Student: The binder covers one face of Cas4, a CRISPR-associated exonuclease from Archaea, where helix surfaces meet neighboring loops. Here are the two chains.
Target sequence: MIRDKITAADLMNYAYCPRIVYFTRVINLPQTKSAKQKKGLEKDFSFKKDTNRNKVIKGKSYDSNLIKKYSISLETEEYATKVDCLLINEKLKEAYPLQLKYAKKPLCGFYKTQKLQLLFEAMLIEKVLKYSVPHGYIKYDLSGDLVKIDLNDRQELFEVIEKVKEIIKKEIFPPATKYKKRLVDNCYRRFY
Starting binder, 64 residues: SEARRELEAQIRSAFRENERALMEALARKDLSPEEKARAIRASAEKSQQLFEQSVEALEALQRQ

A model of the two together, with the target as the first chain:
């Protein structure tokens, strides 16, 4: 049994570099205060920008029945996540997670790690809140883009979850990826 | 295996010592902002070394 619950960060780390999952969950590396402080500040900034932008989003594209909720913690026996922004359509009994990124939209449209986070949130929204989640959104604040992401296909989510569980439960040191620098590049995000 | 668990414990201990050293430095009231920034950078550089050393050791153990 996994002592700590699986989070969206575990899946995002796996997609970025599976060896990060080994170091964070098998070795159980500590998180420095500098990395924690920086992460908290980025989250606060994101919430403030979303609040300022609610007027723009509300005025342009959404069904009048949408309810907005922020900072929703969802938890099951095995999984935990925090959804920063959730759009609720009571008429359809649907909910749509919205990710806020202080960044420009990438040329490829969005990153795999960002979709995995939305898929993980969708699974927990369905399990805990009992809404269907056919899609979610990424808002790229620096370019002003709102990207709609289809979330109906859950195969990749379940494959990643099983790989994460395997690393943690069996304490497997995963093989190197072709992106050899990603483990070292992650050091500054954890410690700086 | 026992060898892997011992290596993992050694890796964990090295990273905890690096964290302890950083936290001790940041708790000092007599450090300037520049001195604190240097401590953070030194800790990050040590962490990079520890990741590289840990990967080498884990890969070597796998080849046995």
């Amino acid at each position: 049994m996994i002592r700590d619950k699986i989070t969206a960060a575990d899946l995002m780390n796996y997609a970025y570099c599976p060896r990060i999952v080994y170091f964070t969950r098998v070795i159980n590396l500590p998180q420095t205060k500098s990395a924690k402080q920086k992460k908290g500040l980025e989250k606060d900034f994101s919430f403030k920008k979303d609040t300022n932008r609610n007027k723009v989003i509300k005025g342009k594209s959404y069904d009048s029945n949408l309810i907005k909720k922020y900072s929703i913690s969802l938890e099951t026996e095995e999984y935990a996540t925090k959804v920063d922004c959730l759009l609720i359509n009571e008429k359809l009994k649907e909910a749509y997670p919205l990710q806020l990124k202080y960044a420009k939209k990438p040329l490829c449209g969005f990153y795999k790690t960002q979709k995995l986070q939305l898929l993980f949130e969708a699974m927990l929204i369905e399990k805990v809140l009992k809404y269907s989640v056919p899609h979610g959104y990424i808002k790229y604040d620096l370019s002003g883009d709102l990207v709609k992401i289809d979330l109906n296909d859950r195969q990749e989510l379940f494959e990643v979850i099983e790989k994460v569980k395997e690393i943690i439960k069996k304490e497997i040191f995963p093989p190197a990826t072709k992106y050899k620098k990603r483990l070292v590049d992650n050091c500054y995000r954890r410690f700086y | 295996s026992e060898a892997r668990r011992e290596l993992e414990a050694q890796i964990r201990s090295a990273f905890r010592e690096n964290e302890r050293a950083l936290m001790e430095a940041l708790a000092r009231k007599d450090l300037s902002p520049e001195e604190k920034a240097r401590a953070i950078r030194a800790s990050a550089e040590k962490s990079q070394q520890l990741f590289e050393q840990s990967v080498e050791a884990l890969e070597a153990l796998q080849r046995q």
What does that face offer, and how does the binder sit on it?

Tutor: The target offers many nonpolar and aromatic side chains, including Tyr22, Phe23, Ile27, Leu29, Phe173, Leu183 and Tyr188, along with charged Arg19 and Glu171. Two binder helices cover them. In helix 1, the side chain of binder Arg12 hydrogen-bonds to the backbone of target Val26 and Ile27. In helix 2, binder Phe51 rests on target Phe23, Leu29, Leu183 and Cys187, and binder Glu59 forms a salt bridge with target Arg19. Structures and effects alike come from a prediction model's view of the interface; no experiment has confirmed them.

Student: Consider the mutant L26F + L58R. Binder Leu26, in helix 1, has no steady target contact. Leu58, in helix 2, lies against target Tyr22, Phe23 and Phe173. What happens?

Tutor: Computed binding goes down by a large margin, so the starting design stays the working design. The model can't place this mutant reliably, which leaves no new contacts to read. Arg58 probably puts a charge where a nonpolar side chain met aromatic ones, though L26F changes too.

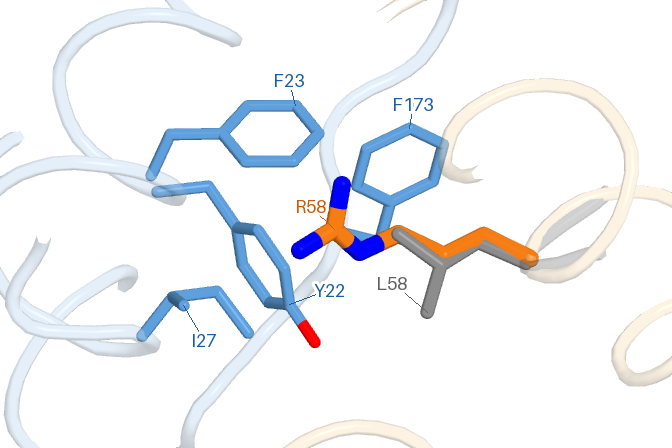
L58R laid onto the earlier design's pose, old side chain gray, new one orange, and target Tyr22, Phe23, Ile27 and Phe173 blue. Dashes in these pictures mark polar contacts in a single prediction; the text goes by what most predictions agree on, which may be fewer bonds.

Student: And E8R + R16W + V55I + L58I? Binder Glu8 hydrogen-bonds to target Tyr22 and touches Ile27, but sits near Glu171, a like charge. Arg16 only grazes target Asn28. Val55 touches Phe23 and Phe173, and Leu58 is as before.

Tutor: This mutant is a far better predicted binder and becomes the working design. Arg8 now forms a salt bridge with target Glu171 and touches Val26 and Ile27. Trp16 rests on Pro30, Ile55 adds Leu183, and Ile58 keeps Tyr22 and Phe173. The pose also shifts. Replacing a like charge with an opposite one near Glu171 likely helps, but the four shares can't be separated.

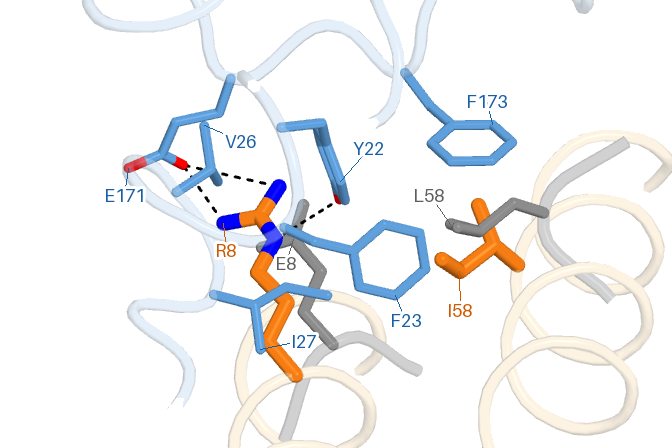
E8R and L58I beside target Tyr22, Phe23, Val26, Ile27, Glu171 and Phe173.

Student: What about R12Q + R41K + F51W + Q62M? Binder Arg12 bonds to the backbone of target Ile27 and touches Asn28. Phe51 covers Phe23, Leu29, Leu183 and Cys187. Arg41 and Gln62 make only marginal contact with Tyr192 and Phe173.

Tutor: The calculation strongly disfavors it, and the working design is unchanged. No dependable placement emerges. Gln12 is shorter than Arg12 and uncharged, which may weaken that hold on the target, but any of the four substitutions could be involved.

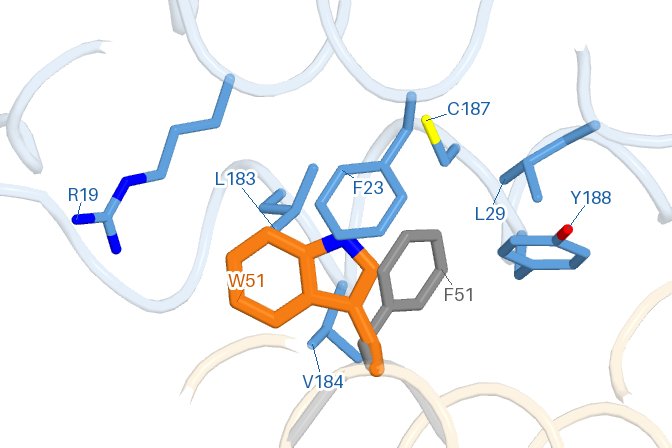
F51W laid onto the earlier design's pose, with target Arg19, Phe23, Leu29, Leu183, Val184, Cys187 and Tyr188.

Student: Now R8E + R12Q + F15L + L26M. Binder Arg8 has its salt bridge with target Glu171 and touches Val26 and Ile27. Arg12 holds the Ile27 backbone, Phe15 touches Leu29 and Pro30, and Leu26 has no steady contact.

Tutor: By the score it is far inferior, and none of it is kept. Again the predicted pose can't be trusted. Glu8 would bring back a negative charge near target Glu171, a plausible part of the loss.

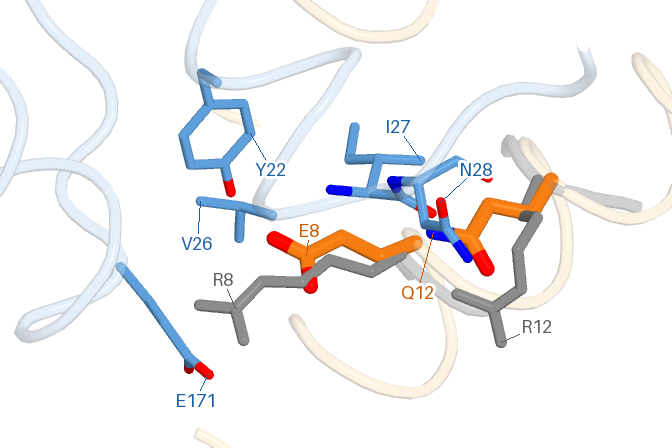
R8E and R12Q laid onto the earlier design's pose, with target Tyr22, Val26, Ile27, Asn28 and Glu171.

Student: Suppose position 8 becomes aromatic instead: R8Y + R12A + Q48M + I58Y. Arg8 and Arg12 have the contacts just described. Binder Gln48 touches target Val184, and Ile58 touches Tyr22 and Phe173.

Tutor: A much poorer predicted binder, so the working design stands. The model settles on no clear arrangement. Ala12 can't make the side-chain hydrogen bond that Arg12 makes, which may contribute. The mutant doesn't tell us what Tyr8 does alone.

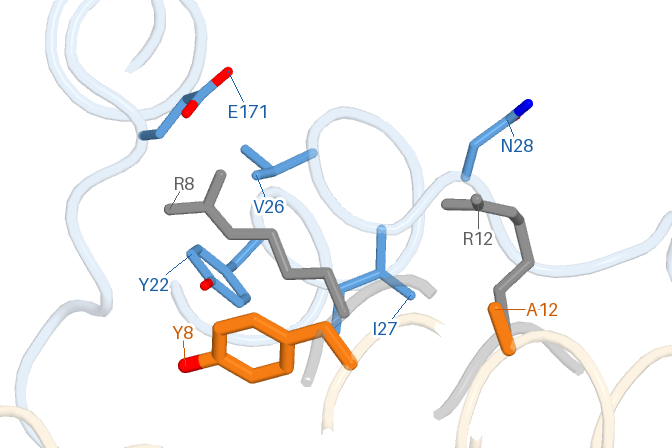
R8Y and R12A laid onto the earlier design's pose, with target Tyr22, Val26, Ile27, Asn28 and Glu171.

Student: How does L26K + I40L + F51L + I55L fare? Binder Leu26 lacks steady contact, and Ile40 touches target Tyr192. Phe51 covers Phe23, Leu29, Leu183 and Cys187, while Ile55 touches Phe23, Phe173 and Leu183.

Tutor: Computed binding drops sharply, and the mutant is set aside. With no credible pose, the contacts can't explain why. Three of the substitutions exchange one nonpolar side chain for another, so being nonpolar is evidently not a guarantee here.

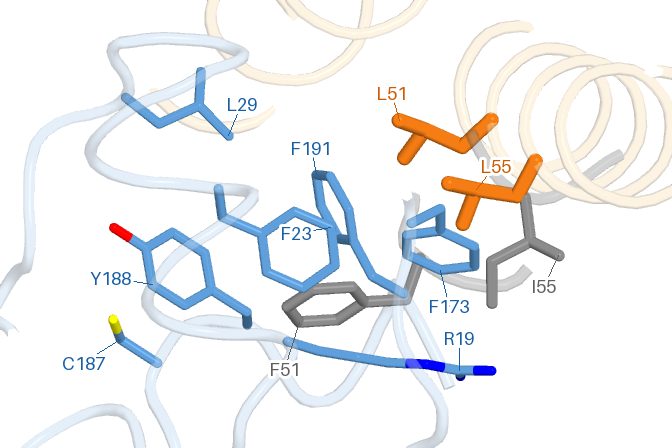
I55L and F51L near target Arg19, Phe23, Leu29, Phe173, Cys187, Tyr188 and Phe191.

Student: Here is a smaller set, F15W + I58S. Binder Phe15 touches target Leu29 and Pro30, and Ile58 touches Tyr22 and Phe173.

Tutor: The calculation disfavors this one heavily too, and the working design is retained. The binder's placement is left uncertain. Ser58 is small and polar, so it probably gives up nonpolar contact, though F15W may matter as well.

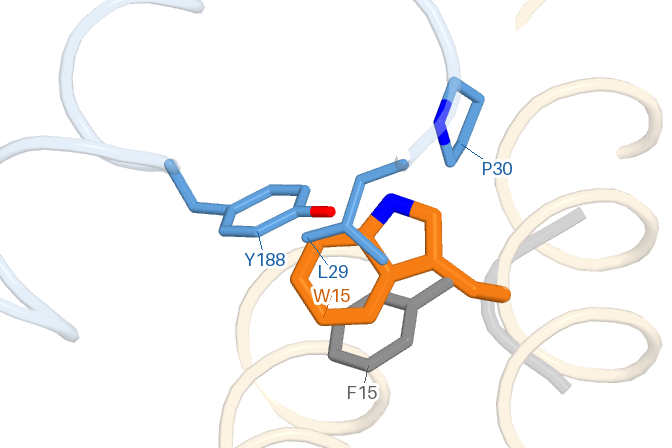
F15W laid onto the earlier design's pose, with target Leu29, Pro30 and Tyr188.

Student: And Q48M + F51M + I55W + I58L, all in helix 2? The old residues touch Val184 (Gln48), Phe23, Leu29, Leu183 and Cys187 (Phe51), Phe23, Phe173 and Leu183 (Ile55), and Tyr22 and Phe173 (Ile58).

Tutor: It is far inferior by the score and isn't carried forward, although this time the pose is readable. Met48 touches target Val184 and Tyr188, Met51 loses Leu29, and Leu58 gains Phe23. Trp55 leaves Phe23 and Phe173 for Arg19, Ala176 and Lys180. Its bulk may not suit the spot Ile55 fills.

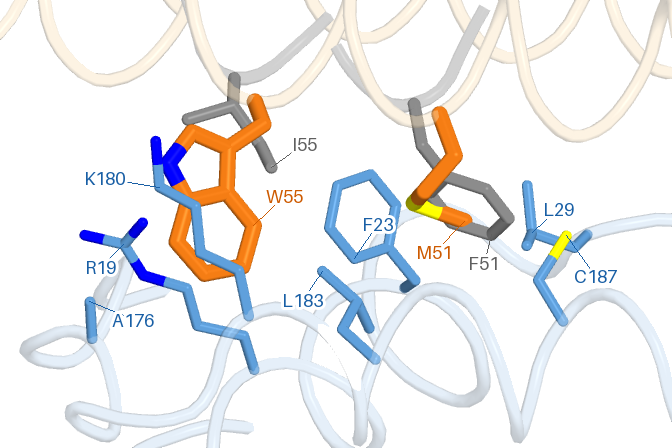
F51M and I55W with target Arg19, Phe23, Leu29, Ala176, Lys180, Leu183 and Cys187.

Student: Take F15Y + K36N + A44T + I55M. Phe15 and Ile55 have the contacts already given, and binder Lys36 and Ala44 have no steady ones.

Tutor: Predicted binding falls a long way, so the working design doesn't change. The model offers no firm pose, and nothing in the contacts singles out one substitution.

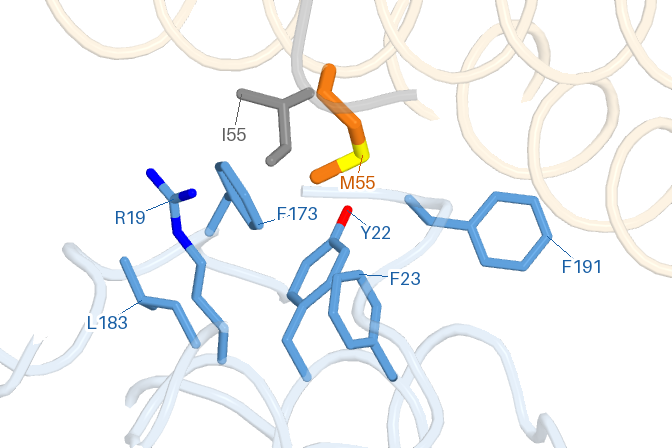
I55M near target Arg19, Tyr22, Phe23, Phe173, Leu183 and Phe191.

Student: Then R8E + I58L, with just two changes. Arg8 pairs with target Glu171 and touches Val26 and Ile27; Ile58 touches Tyr22 and Phe173.

Tutor: It is a plainly poorer predicted binder, and both substitutions are dropped. Glu8 hydrogen-bonds to target Tyr22 but again sits near Glu171, while Leu58 keeps both its contacts. The shifted pose even gains hydrogen bonds, including binder Ser47 to Tyr192. Losing the salt bridge for a like charge probably outweighs those gains.

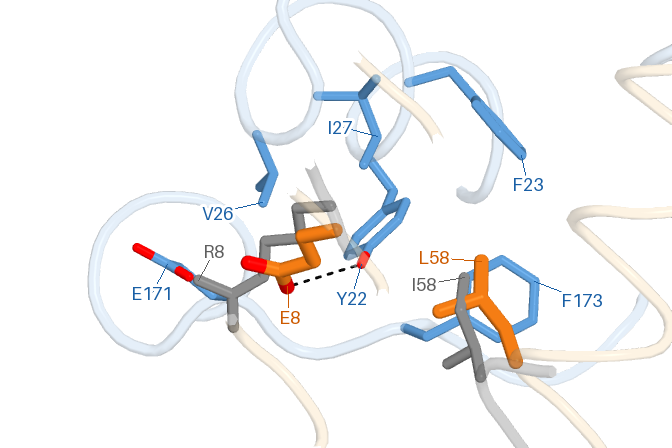
R8E and I58L beside target Tyr22, Phe23, Val26, Ile27, Glu171 and Phe173.

Student: What if Tyr replaces Arg8 with fewer companions, as R8Y + L26Q? Arg8 has the same contacts, and Leu26 has no steady one.

Tutor: This mutant is favored by the calculation, and it becomes the working design. Tyr8 hydrogen-bonds to target Tyr22 and Glu171 and touches Tyr22, Val26 and Ile27. Gln26 still has no steady contact. Binder Arg4 now forms a salt bridge with Glu171, which may make up for the lost charge at position 8.

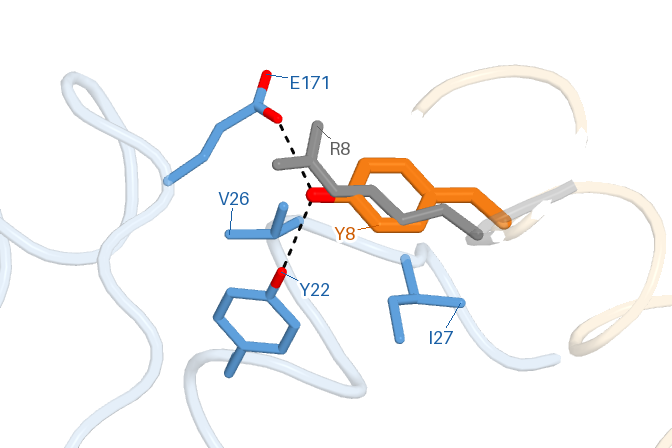
R8Y with target Tyr22, Val26, Ile27 and Glu171.

Student: From there, Y8H + F51V + S54D + I58A. Tyr8 has the contacts you just listed, and Phe51 is as before. Binder Ser54 touches target Phe23, and Ile58 touches Tyr22, Phe23 and Phe173.

Tutor: Computed binding goes down greatly, and the working design holds. His8 bonds to the Val26 backbone, and Asp54 hydrogen-bonds to Tyr22. But Val51 now touches only Phe191, and Ala58 has little contact left. These smaller side chains likely surrender nonpolar contact, in a pose that also shifts.

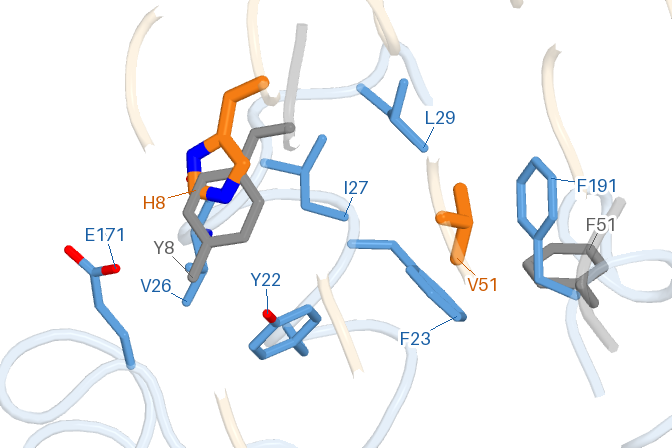
Y8H and F51V with target Tyr22, Phe23, Val26, Ile27, Leu29, Glu171 and Phe191.

Student: Does E19Y + I40K + A44E + Q48R change much? Binder Glu19 hydrogen-bonds to target Thr32, Ile40 just brushes Tyr192, Ala44 touches Tyr188, and Gln48 touches Val184.

Tutor: The score barely moves, so the working design is kept. Glu44 gains a salt bridge with target Arg189 and a hydrogen bond to Tyr188, and Arg48 moves to Tyr188. Tyr19 and Lys40 make only faint contact, and Trp16 loses Pro30. Gains and losses may roughly cancel.

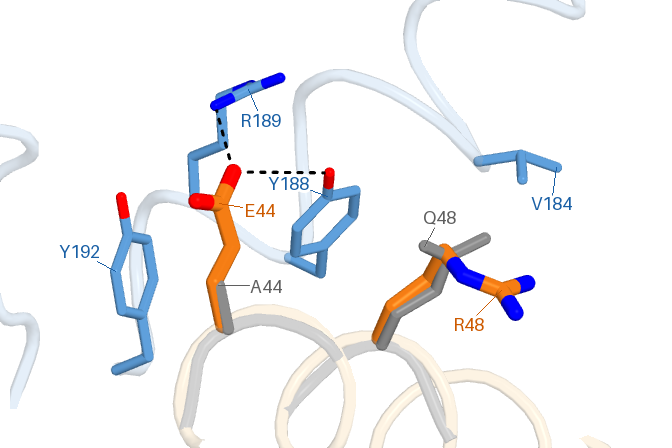
A44E and Q48R, the old binder laid onto the new pose, with target Val184, Tyr188, Arg189 and Tyr192.

Student: Try R5H + Y8K + I11M + F15Y in helix 1. Binder Arg5 forms a salt bridge with target Glu171, and Tyr8 has its hydrogen bonds there and to Tyr22. Ile11 touches Ile27, and Phe15 touches Leu29 and Pro30.

Tutor: It is a far poorer predicted binder and is not adopted. His5 loses steady contact, while Lys8 pairs with Glu171. Met11 keeps Ile27, and Tyr15 adds Tyr188 and Phe191. The pose shifts, and binder Gln48 loses Val184. These contacts don't account for so large a drop.

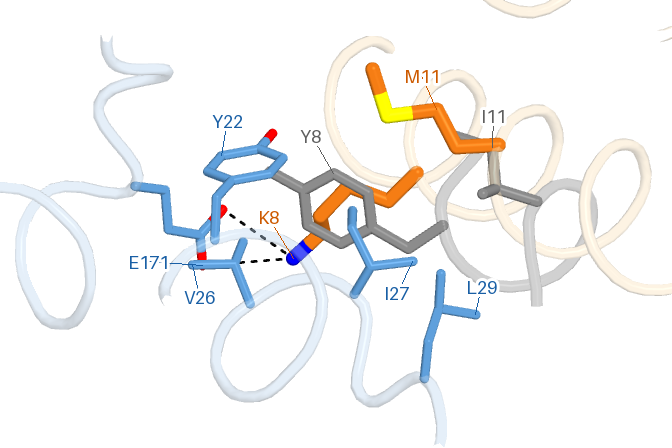
Y8K and I11M with target Tyr22, Val26, Ile27, Leu29 and Glu171.

Student: And Y8R + S43T + F51M + I55V? Tyr8 and Phe51 are as described, binder Ser43 has no steady contact, and Ile55 touches target Phe23 and Phe173.

Tutor: By the score this mutant is superior, and it becomes the working design. Arg8 restores its own salt bridge with Glu171, while Arg4 loses its one. Thr43 touches Phe191, Met51 keeps Phe23, Leu183 and Cys187, and Val55 keeps both contacts. Binder Glu19 also gains a salt bridge with target Arg190, a pairing of opposite charges that may help.

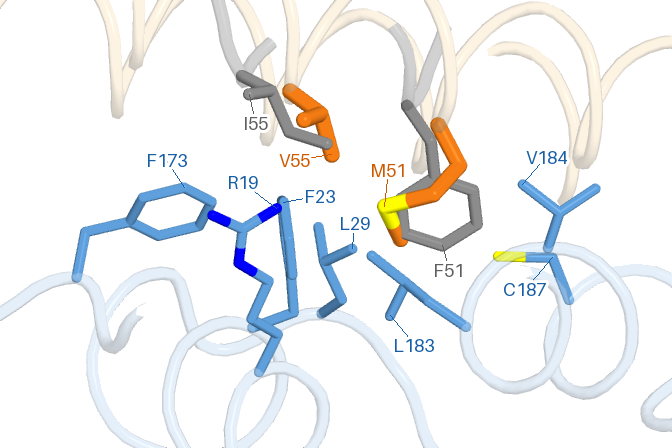
F51M and I55V with target Arg19, Phe23, Leu29, Phe173, Leu183, Val184 and Cys187.

Student: Finally, R8Q + R12L + M51F + E59R. Arg8 and Glu59 form salt bridges with target Glu171 and Arg19, Arg12 bonds to the Ile27 backbone, and Met51 touches Phe23, Leu183 and Cys187.

Tutor: The calculation disfavors it by a wide margin, and the working design stays. No convincing pose results. Arg59 would set a like charge against target Arg19, a probable contributor among several.

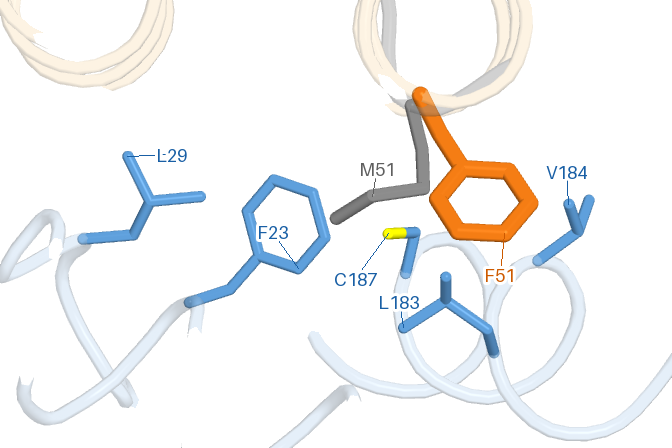
M51F laid onto the earlier design's pose, with target Phe23, Leu29, Leu183, Val184 and Cys187.

Student: So which design is best overall?

Tutor: The one carrying Arg8, Thr43, Met51 and Val55, predicted to be far better than the start. It also keeps Trp16, Gln26 and Ile58 from earlier mutants.
Final binder: SEARRELRAQIRSAFWENERALMEAQARKDLSPEEKARAIRATAEKSQQLMEQSVEAIEALQRQ

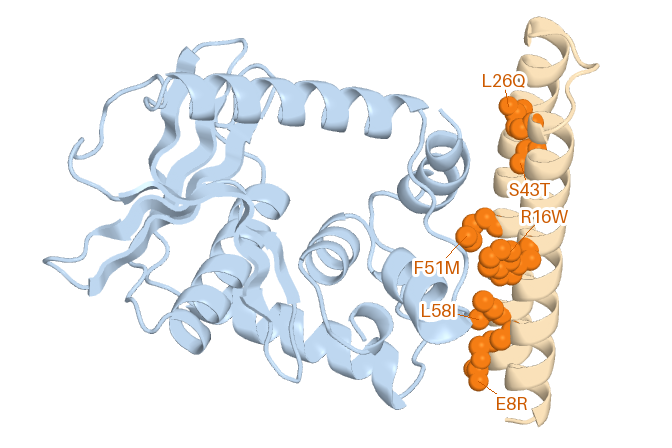
The whole final complex, target pale blue and binder pale orange, with side chains that differ from the start as orange spheres.

Student: What does this target want from a binder?

Tutor: The predictions favor a nonpolar strip on helix 2, at positions 51, 55 and 58, over target Phe23, Phe173, Leu183 and Cys187. Shape seems to matter there: Ile58 and Val55 serve well, while Trp55, and polar, charged or very small residues at 58, appear only in losing mutants. Met51 appears in both a losing and a winning set, so its value depends on its neighbors.

Near target Glu171, position 8 favors Arg, or Tyr when another Arg can reach that Glu. Glu8 is best avoided. Arg12 and Glu59 look worth keeping, the first for the Ile27 backbone and the second for target Arg19; every mutant that replaces either does much worse, though always alongside other changes. The same holds for Phe15, beside Leu29. Trp16 on Pro30 arrives with a winning set.

Positions 19, 40, 44 and 48 look more forgiving, since one joint change there costs almost nothing. Because every mutant combines substitutions, these are leanings, not proven rules.